# Reading an antibody interface on an RsaL-like HTH domain

The target, an RsaL-like HTH domain-containing protein from Rhodocyclales: MARKGRAKVCKAITDPQTYRQATGLNQSAFWAPLGVTQSGGSRYESTGRAIPTPVALLLVLRDQGIINDEILEEARRTVDASRG

The starting antibody Fv: VH: DVQLQESGPSLVKPSQTLSLTCSVTGDSVTSGHWSWIRKFPGNRLEYMGYVLSSGRPSYNPSLKSRISITRDTSKNQYYLDLNSVTTEDTATYYCANLYLGYWGQGTLVTVSA VL: DIVLTQSPATLSVTPGNSVSLSCRASQSVGSGVHWYQQKSHESPRLLIKAASILESGIPSRFSGSGSGTDFTLSINSVETEDFGMYFCQQSRKSPLTFGGGTKLEIK

Predicted complex (target, then binder):
């Protein structure tokens, strides 16, 4: 079997600020659906702060259109119901 | 194997409600999102809406309050109701799971007096 | 709503030649564009998801590229079975929308 190419790099992870600015969304609108506060998102957009793996997975899935903010809001309702 | 099959009338009169059923085999209608899509004469595709895994619907705003998408988990089916149809609603209607890439065969519904 | 504009509307090609089909989004959709083929009297068939991921069972002559607003489906060495309609679709933002399609036909 020929070796598959390396996994595609996701710009939402490697340069989240530029990625977000291209969407036209402010930090609150971009990060809140992922469960990240505005200040947390701001820190991920600055240099030197690594994005935690759970958030990075969501960024990839959203970038790929597998999930979107409507689907994330529905998942949020289940999270809230599960935590009482 | 996941299979989707549309069923319902092929002819509906203007002002009536178009009602279609999608029967799903090989997967549960509670797993994922299950869509209705239509193809107009001239090959234009329109996303109509889906039922979410929770059972809550999401609709294309272009269909406003005319559309209802529901499900019956005991029959493993989901449904489309489109109210107050006109001849402009003549199309081939598909049920689909877009995430998995599965589509029904499609059913032509003609709206004619 | 995000408008997807496909060009050209019709593309005539001699089998064996390569083609590229364009899909442009009215605003950024990240990599959330998917490509479908639809032949006469058939249901749409998913070819490429997330701009560049080839769906299982689809021949390797199909490939996709792009991100943000500009997307391309490429068919290397077109075969006679490839003629038909091609649609792009975005799922990054609700409501989901389709492009107007490109008809690939024999020259």
């Amino acid at each position: 079997m020929a070796r598959k190419g390396r996994a595609k790099v996701c710009k939402a992870i490697t340069d989240p600020q530029t990625y977000r600015q291209a969407t036209g969304l402010n930090q609150s609108a971009f990060w809140a659906p992922l469960g990240v506060t505005q200040s947390g998102g701001s820190r991920y957009e600055s240099t030197g702060r690594a994005i935690p793996t759970p958030v990075a997975l969501l960024l990839v899935l959203r970038d790929q259109g597998i999930i979107n903010d409507e689907i994330l809001e529905e998942a949020r309702r289940t999270v809230d119901a599960s935590r009482g | 194997d996941v299979q989707l099959q549309e069923s319902g009338p092929s002819l509906v009169k203007p002002s009536q409600t178009l009602s279609l059923t999608c029967s799903v085999t090989g997967d549960s209608v509670t797993s994922g999102h299950w869509s209705w899509i239509r193809k107009f004469p001239g090959n234009r595709l329109e996303y109509m809406g889906y039922v979410l895994s929770s059972g809550r619907p999401s609709y294309n705003p272009s269909l406003k309050s005319r559309i209802s998408i529901t499900r019956d988990t005991s029959k493993n089916q989901y449904y489309l109701d489109l109210n107050s149809v006109t001849t402009e609603d003549t199309a081939t209607y598909y049920c689909a799971n877009l995430y998995l890439g599965y589509w029904g065969q499609g059913t032509l519904v003609t709206v004619s007096a | 709503d995000i408008v997807l504009t496909q060009s050209p509307a019709t593309l005539s090609v001699t089998p064996g030649n390569s083609v590229s089909l364009s899909c442009r989004a009215s605003q950024s959709v990240g990599s959330g564009v998917h490509w479908y083929q639809q032949k006469s009297h058939e249901s749409p068939r998913l070819l490429i998801k997330a701009a560049s991921i080839l769906e299982s069972g689809i021949p390797s002559r199909f490939s996709g590229s792009g991100s943000g607003t500009d997307f391309t489906l490429s068919i290397n060495s077109v075969e006679t079975e490839d003629f038909g309609m091609y649609f792009c679709q975005q799922s990054r933002k609700s409501p989901l929308t389709f492009g107007g399609g490109t008809k690939l036909e024999i020259k």

The site centres on target residues Arg62 to Arg77, an acidic stretch of helix, loop and helix, with Ala22 and Thr23 alongside. The light chain meets Arg62 to Gly65 and reaches Glu70, while the heavy chain covers Ile66, Glu70, Ile71 and Glu74. Antibody residues carry H: or L: and are numbered sequentially along each chain; target residues have no prefix.

All structures and changes in binding here are predictions, not measurements. Each variant is compared with its parent, the best design so far.

## The light chain at Asp63

Q: L:Ser31 hydrogen bonds to Asp63 through both backbone and side chain. What does L:S31D do?

A: The variant ranks far lower than the parent. The aspartate keeps the backbone-to-backbone bond and gains a salt bridge with Lys8, but loses the other bonds to Asp63. Placing a negative charge beside Asp63 probably costs more than the salt bridge returns.

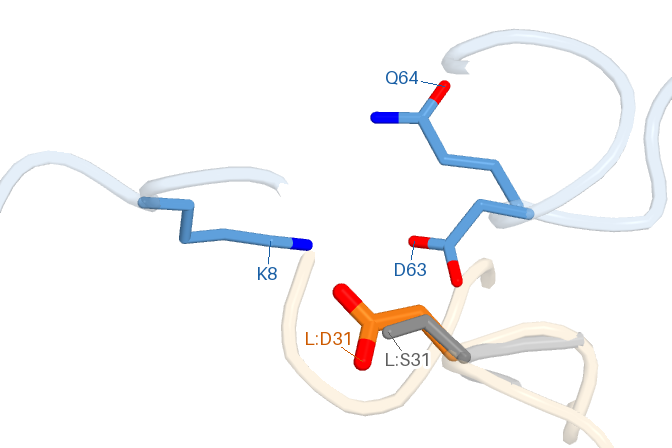
L:S31D near Lys8, Asp63 and Gln64, with the old side chain gray, the new one orange and target residues blue. Here and below, any dashes link polar atoms that lie close in one sampled model; the description keeps to bonds found in a majority of the models.

Q: H:Leu52 and H:Ser54 contact Glu74, L:Gly32 bonds to the Asp63 backbone, and L:Arg92 lies against Arg62. How do H:L52R, H:S54R, L:G32Y and L:R92W fare together?

A: They score far below the parent, and the complex cannot be modelled reliably. Every new side chain is larger, so crowding is plausible, but no single substitution can be blamed.

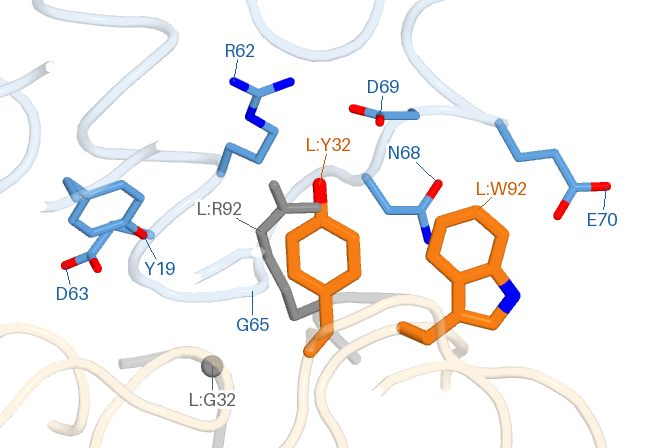
L:R92W and L:G32Y with target residues including Tyr19, Arg62, Asp63 and Gly65.

Q: L:Ser31 bonds to Asp63, and L:Leu96 only grazes Asn68. What follows from L:S31W with L:L96K?

A: This variant is far inferior by the score, with no dependable binding position. The tryptophan may be too bulky, or the lysine may bring charge to a spot that suits a hydrophobic residue.

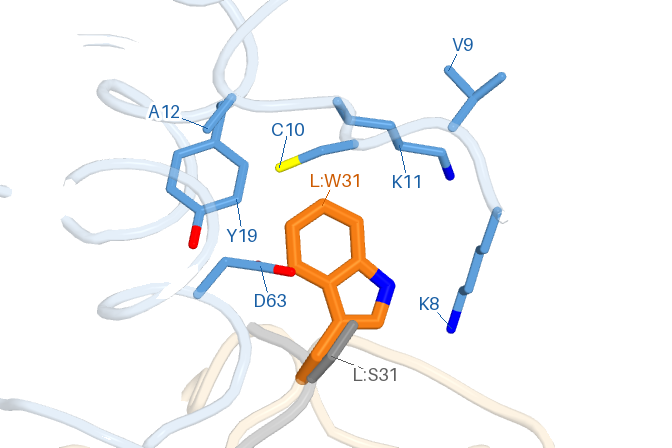
L:S31W, laid onto the parent's pose, near Lys8 to Ala12, Tyr19 and Asp63.

## Around Thr23, Arg62 and Asp63

Q: L:Lys93 has no lasting contact with the target. Does L:K93R change the ranking?

A: It scores about level with the parent, which stays. The arginine hydrogen bonds to the Thr23 backbone and L:Ser28 now rests on Ala22, but these additions bring no clear benefit here.

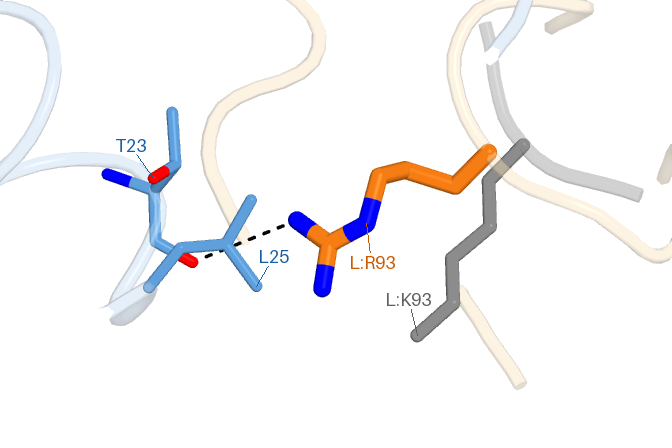
L:K93R beside Thr23 and Leu25.

Q: H:Tyr50 hydrogen bonds to Glu70, L:Arg92 sits against the like-charged Arg62, and H:Gly32 and L:Glu55 make no regular contact. What about H:G32H, H:Y50N, L:E55Q and L:R92F together?

A: The variant ranks higher and becomes the parent, carrying all four forward. L:Phe92 packs against Thr23, Arg62 and Asp63, and L:Ser28 against Ala22; the other three new residues make no persistent contact. Trading charge repulsion for aromatic packing is a likely contributor, though its share is not isolated.

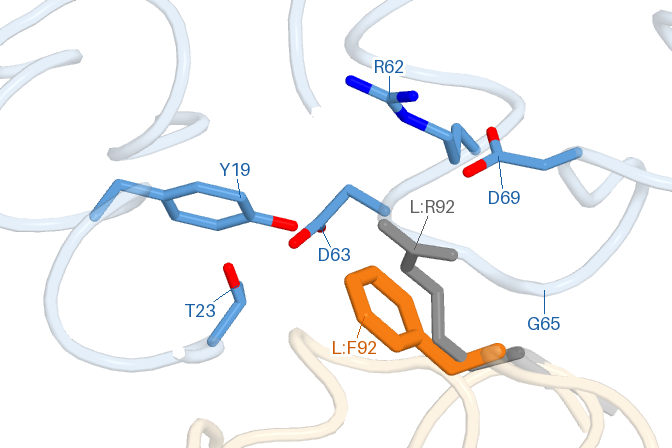
L:R92F among Tyr19, Thr23, Arg62 and Asp63.

Q: L:Ser28 rests on Ala22 and shares a backbone hydrogen bond with it. How does L:S28P compare?

A: The ranking is essentially unchanged, and the substitution is not kept. Proline, lacking a backbone NH, retains the packing but not the bond. L:Phe92 leaves Thr23, while L:Ser94 gains bonds to Asp69 and H:Ser58 packs on Glu70, so gains and losses may cancel.

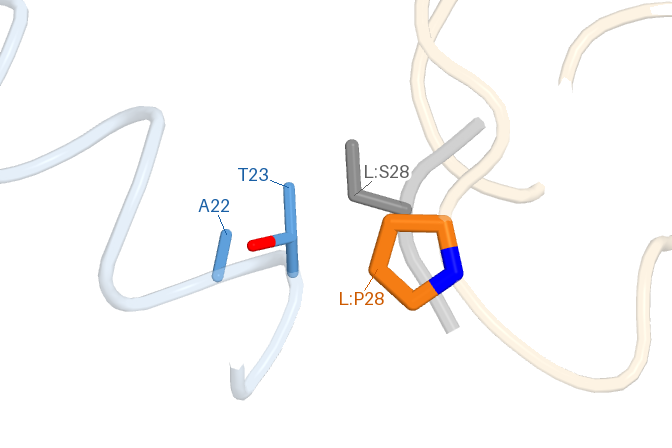
L:S28P beside Ala22 and Thr23.

Q: L:Gly32 makes a backbone-to-backbone bond with Asp63. What is the effect of L:G32T?

A: It ranks far below the parent, and no reliable pose emerges. This lone substitution suggests that the close backbone approach leaves little room for a side chain, or needs a conformation that glycine adopts more easily.

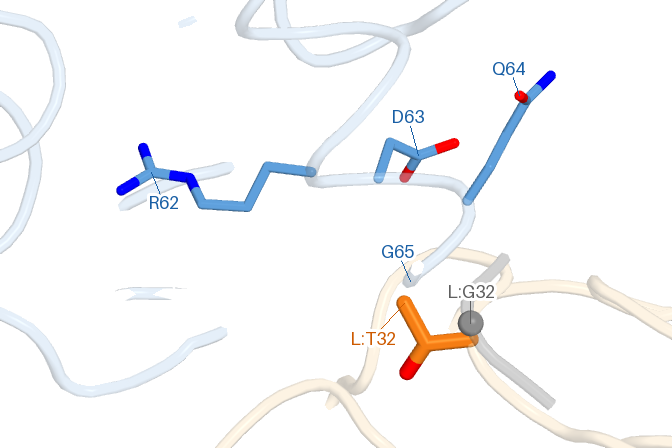
L:G32T next to Arg62, Asp63, Gln64 and Gly65.

Q: H:Tyr99 packs on Ile66, L:Gln27 bonds to the Thr23 backbone, L:Ile53 brushes Gln64, and L:Phe92 covers Thr23, Arg62 and Asp63. Where do H:Y99V, L:Q27H, L:I53H and L:F92N place the design?

A: The combination is inferior by the score. H:Val99 loses contact, L:His27 packs on Thr23 without bonding, and L:His53 still only brushes Gln64. L:Asn92 exchanges broad packing for a hydrogen bond to the Arg62 backbone. Losing the aromatic contacts may account for the drop.

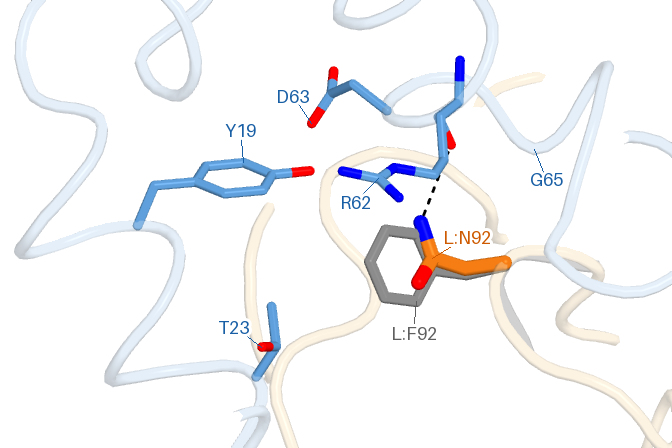
L:F92N with Tyr19, Thr23, Arg62 and Asp63.

Q: In the present parent, L:Lys93 still makes no lasting contact. How does L:K93R fare in this background?

A: It scores above the parent and is carried forward. The arginine again bonds to the Thr23 backbone, but now also lies against Leu25, and L:Ser94 gains hydrogen bonds to Asp69. The neighbouring L:Phe92 may help seat the loop so that arginine pays off, though the parent has changed elsewhere too.

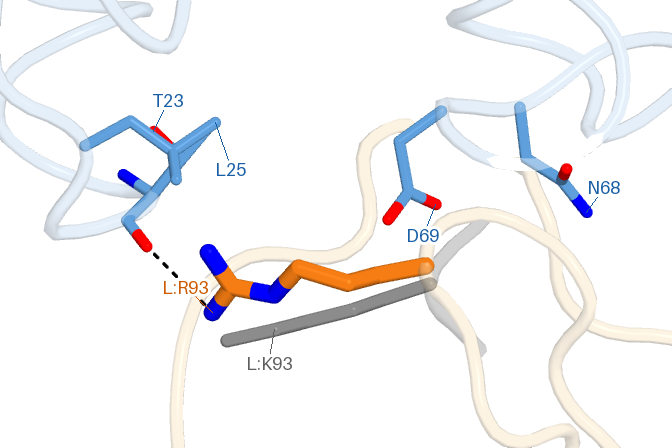
L:K93R near Thr23, Leu25, Asn68 and Asp69.

## CDR-H2 and the glutamates

Q: H:Ser54 hydrogen bonds to Glu74 and packs against it. What comes of H:S54Y?

A: The variant ranks lower. Tyrosine still packs on Glu74 but bonds to it through its backbone, and the H:Arg56 salt bridge to Glu74 disappears. L:Ser94 gains a bond to Glu70, while L:Ser91 and L:Ser94 lose backbone bonds to Asn68 and Asp69. The ring probably disturbs a polar network that serine fits.

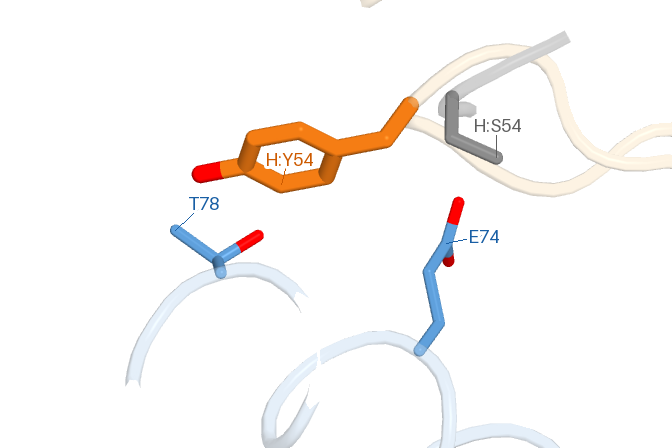
H:S54Y beside Glu74 and Thr78.

Q: H:Asn50 now bonds to Glu70, H:Leu52 packs on Glu70 and Glu74, L:Ser28 contacts Ala22 and Thr23, and L:Phe92 spans Tyr19, Thr23, Arg62 and Asp63. How do H:N50R, H:L52R, L:S28F and L:F92K perform?

A: Together they score far below the parent. Both arginines form salt bridges with Glu70, and L:Phe28 reaches Tyr19 but loses the Ala22 backbone bond. L:Lys92 restores a positive charge beside Arg62, while the Leu25 and Asp69 contacts vanish. Disruption on the light-chain side plausibly outweighs the salt bridges.

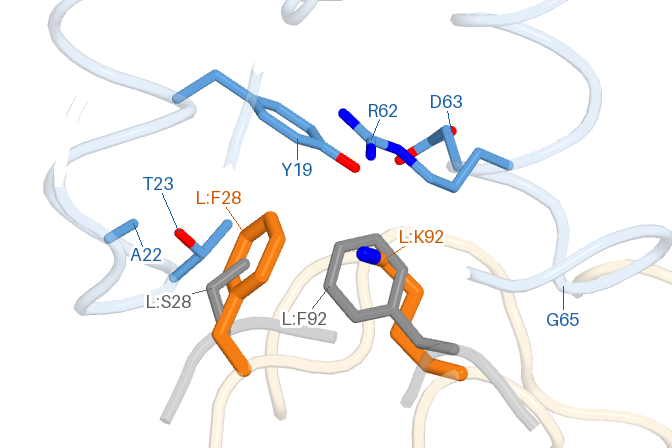
L:F92K and L:S28F near Tyr19, Ala22, Thr23, Arg62 and Asp63.

## From Asp63 to Glu74

Q: L:Ser31 holds Asp63 with backbone and side-chain hydrogen bonds. Where does L:S31H rank?

A: It is roughly tied with the parent and is not adopted. Histidine preserves the bonds and adds packing on Asp63. Given the aspartate result, this position seems to need a hydrogen-bond donor without negative charge more than it needs serine itself.

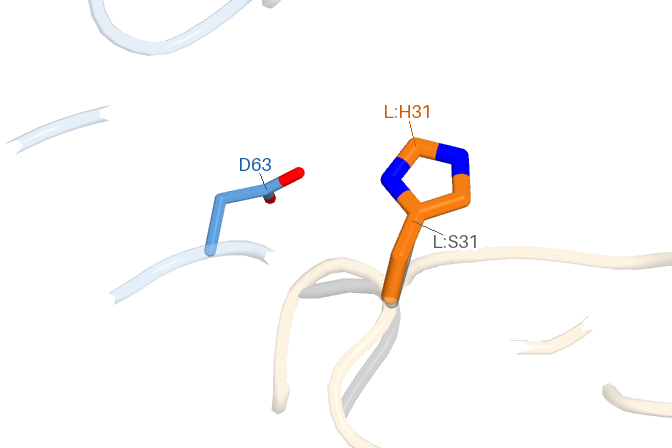
L:S31H beside Asp63.

Q: L:Gly32 bonds to the Asp63 backbone, while L:Ser91 lies against Gly65 and bonds to both its backbone and Asn68. What happens with L:G32R and L:S91F?

A: The pair ranks far lower, and the binder's placement becomes uncertain. Both put large side chains where the antibody closely approaches the target backbone. The earlier threonine result suggests that replacing the glycine could be enough to cause this.

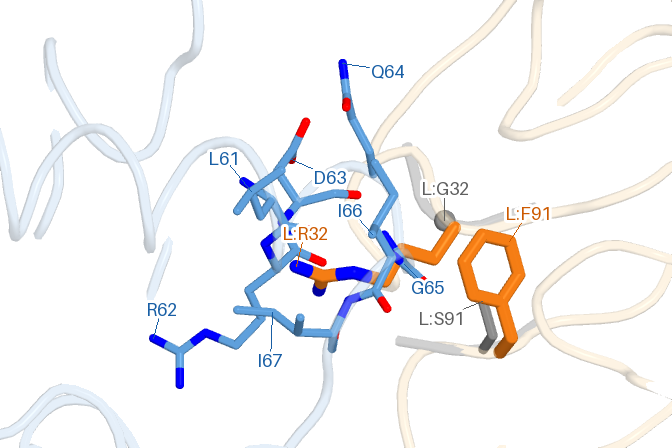
L:G32R and L:S91F, laid onto the parent's pose, along Leu61 to Ile67.

Q: H:His33 packs on Ile71, and H:Leu98 has no regular target contact. What is the result of H:H33S with H:L98I?

A: The variant is superior by the score and becomes the parent. Neither new residue touches the target consistently, and H:Ser54 loses its packing on Glu74. The contacts do not explain the gain.

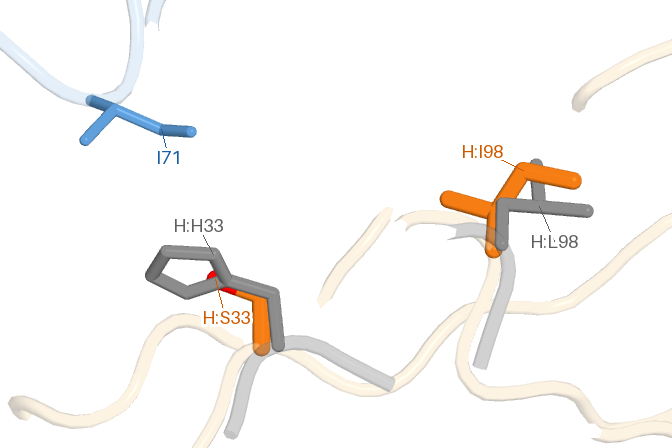
H:H33S and H:L98I near Ile71.

Q: L:Ser28 contacts Ala22 and Thr23, and L:Ser91 engages Gly65 and Asn68. How do L:S28A and L:S91N score?

A: They fall far below the parent. L:Ala28 keeps the serine's contacts, and L:Asn91 still engages Gly65 but bonds to Asn68 through its side chain instead of its backbone. H:Tyr99 loses its Asn68 bond and Ile71 packing, shifting to Ile66. The larger residue at L:91 is the likelier cause, though it is not tested alone.

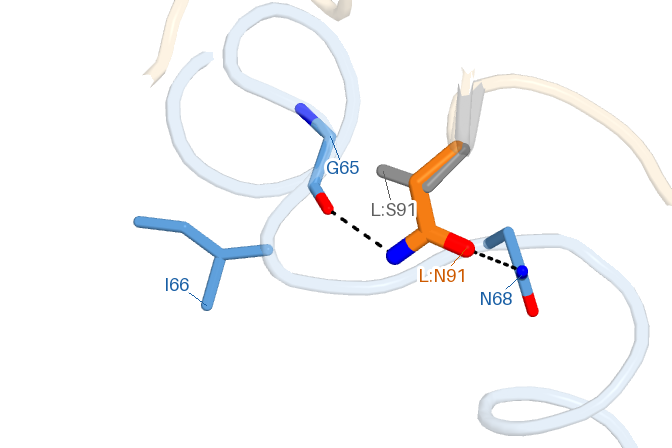
L:S91N near Gly65, Ile66 and Asn68.

Q: H:Ser54 bonds to Glu74, and L:Phe92 packs on Tyr19, Thr23, Arg62 and Asp63. What do H:S54Y and L:F92Q do together?

A: The result is far inferior by the score. H:Tyr54 packs on Glu74 and Thr78, bonding to Glu74 through its backbone. L:Gln92 bonds to Tyr19 and touches Arg62 but gives up Thr23 and Asp63. L:Ser31 gains packing on Asp63, while L:Ser91 loses it on Gly65. H:S54Y already ranks lower alone in an earlier parent, and losing the phenylalanine ring probably adds to the cost.

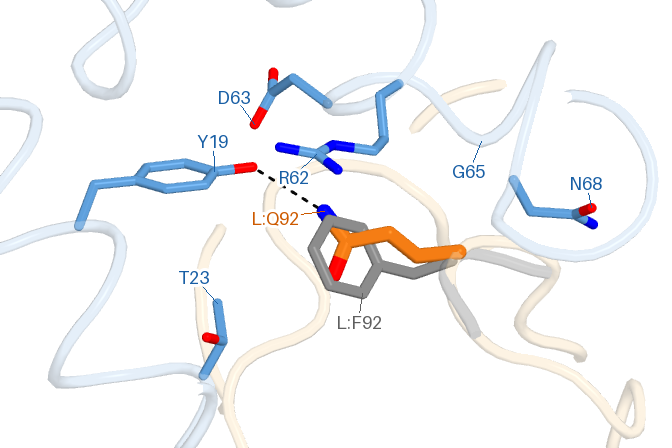
L:F92Q among Tyr19, Thr23, Arg62, Asp63 and Gly65.

## The interface as a whole

The best design overall: VH: DVQLQESGPSLVKPSQTLSLTCSVTGDSVTSHSWSWIRKFPGNRLEYMGNVLSSGRPSYNPSLKSRISITRDTSKNQYYLDLNSVTTEDTATYYCANIYLGYWGQGTLVTVSA VL: DIVLTQSPATLSVTPGNSVSLSCRASQSVGSGVHWYQQKSHESPRLLIKAASILQSGIPSRFSGSGSGTDFTLSINSVETEDFGMYFCQQSFRSPLTFGGGTKLEIK

It carries H:G32H, H:H33S, H:Y50N, H:L98I, L:E55Q, L:R92F and L:K93R. It ranks far higher than the start, and its interface is modelled with confidence.

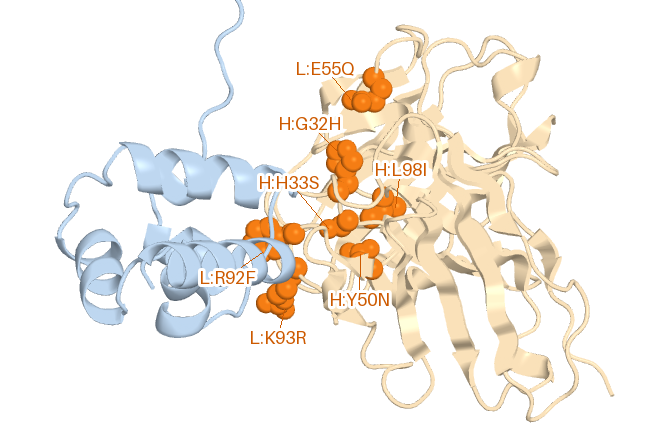
The final complex, with the target pale blue, the binder pale orange and side chains that differ from the start as orange spheres.

The predictions favor a close fit against Asp63 to Gly65: glycine at L:32, serine or histidine at L:31, and a small serine at L:91. They favor phenylalanine at L:92, against Tyr19, Thr23, Arg62 and Asp63, although that position is only ever changed alongside others. In that background, arginine at L:93 reaches Thr23 and Leu25, and L:Ser94 bonds to Asp69.

On the heavy chain, the preferred model has small polar residues at H:50, H:54 and H:58 bonding to Glu70 and Glu74, with H:Leu52 packed against both glutamates. H:Arg56 supplies a salt bridge to Glu74, and H:Tyr99 meets Asn68 and Ile71.

The predictions argue against a side chain at L:32, an acid beside Asp63 and tyrosine at H:54. Less directly, they disfavor larger residues at L:91 and polar or positive ones at L:92. Acidic as this site is, extra salt bridges do not raise predicted binding in the variants that also disturb this close fit.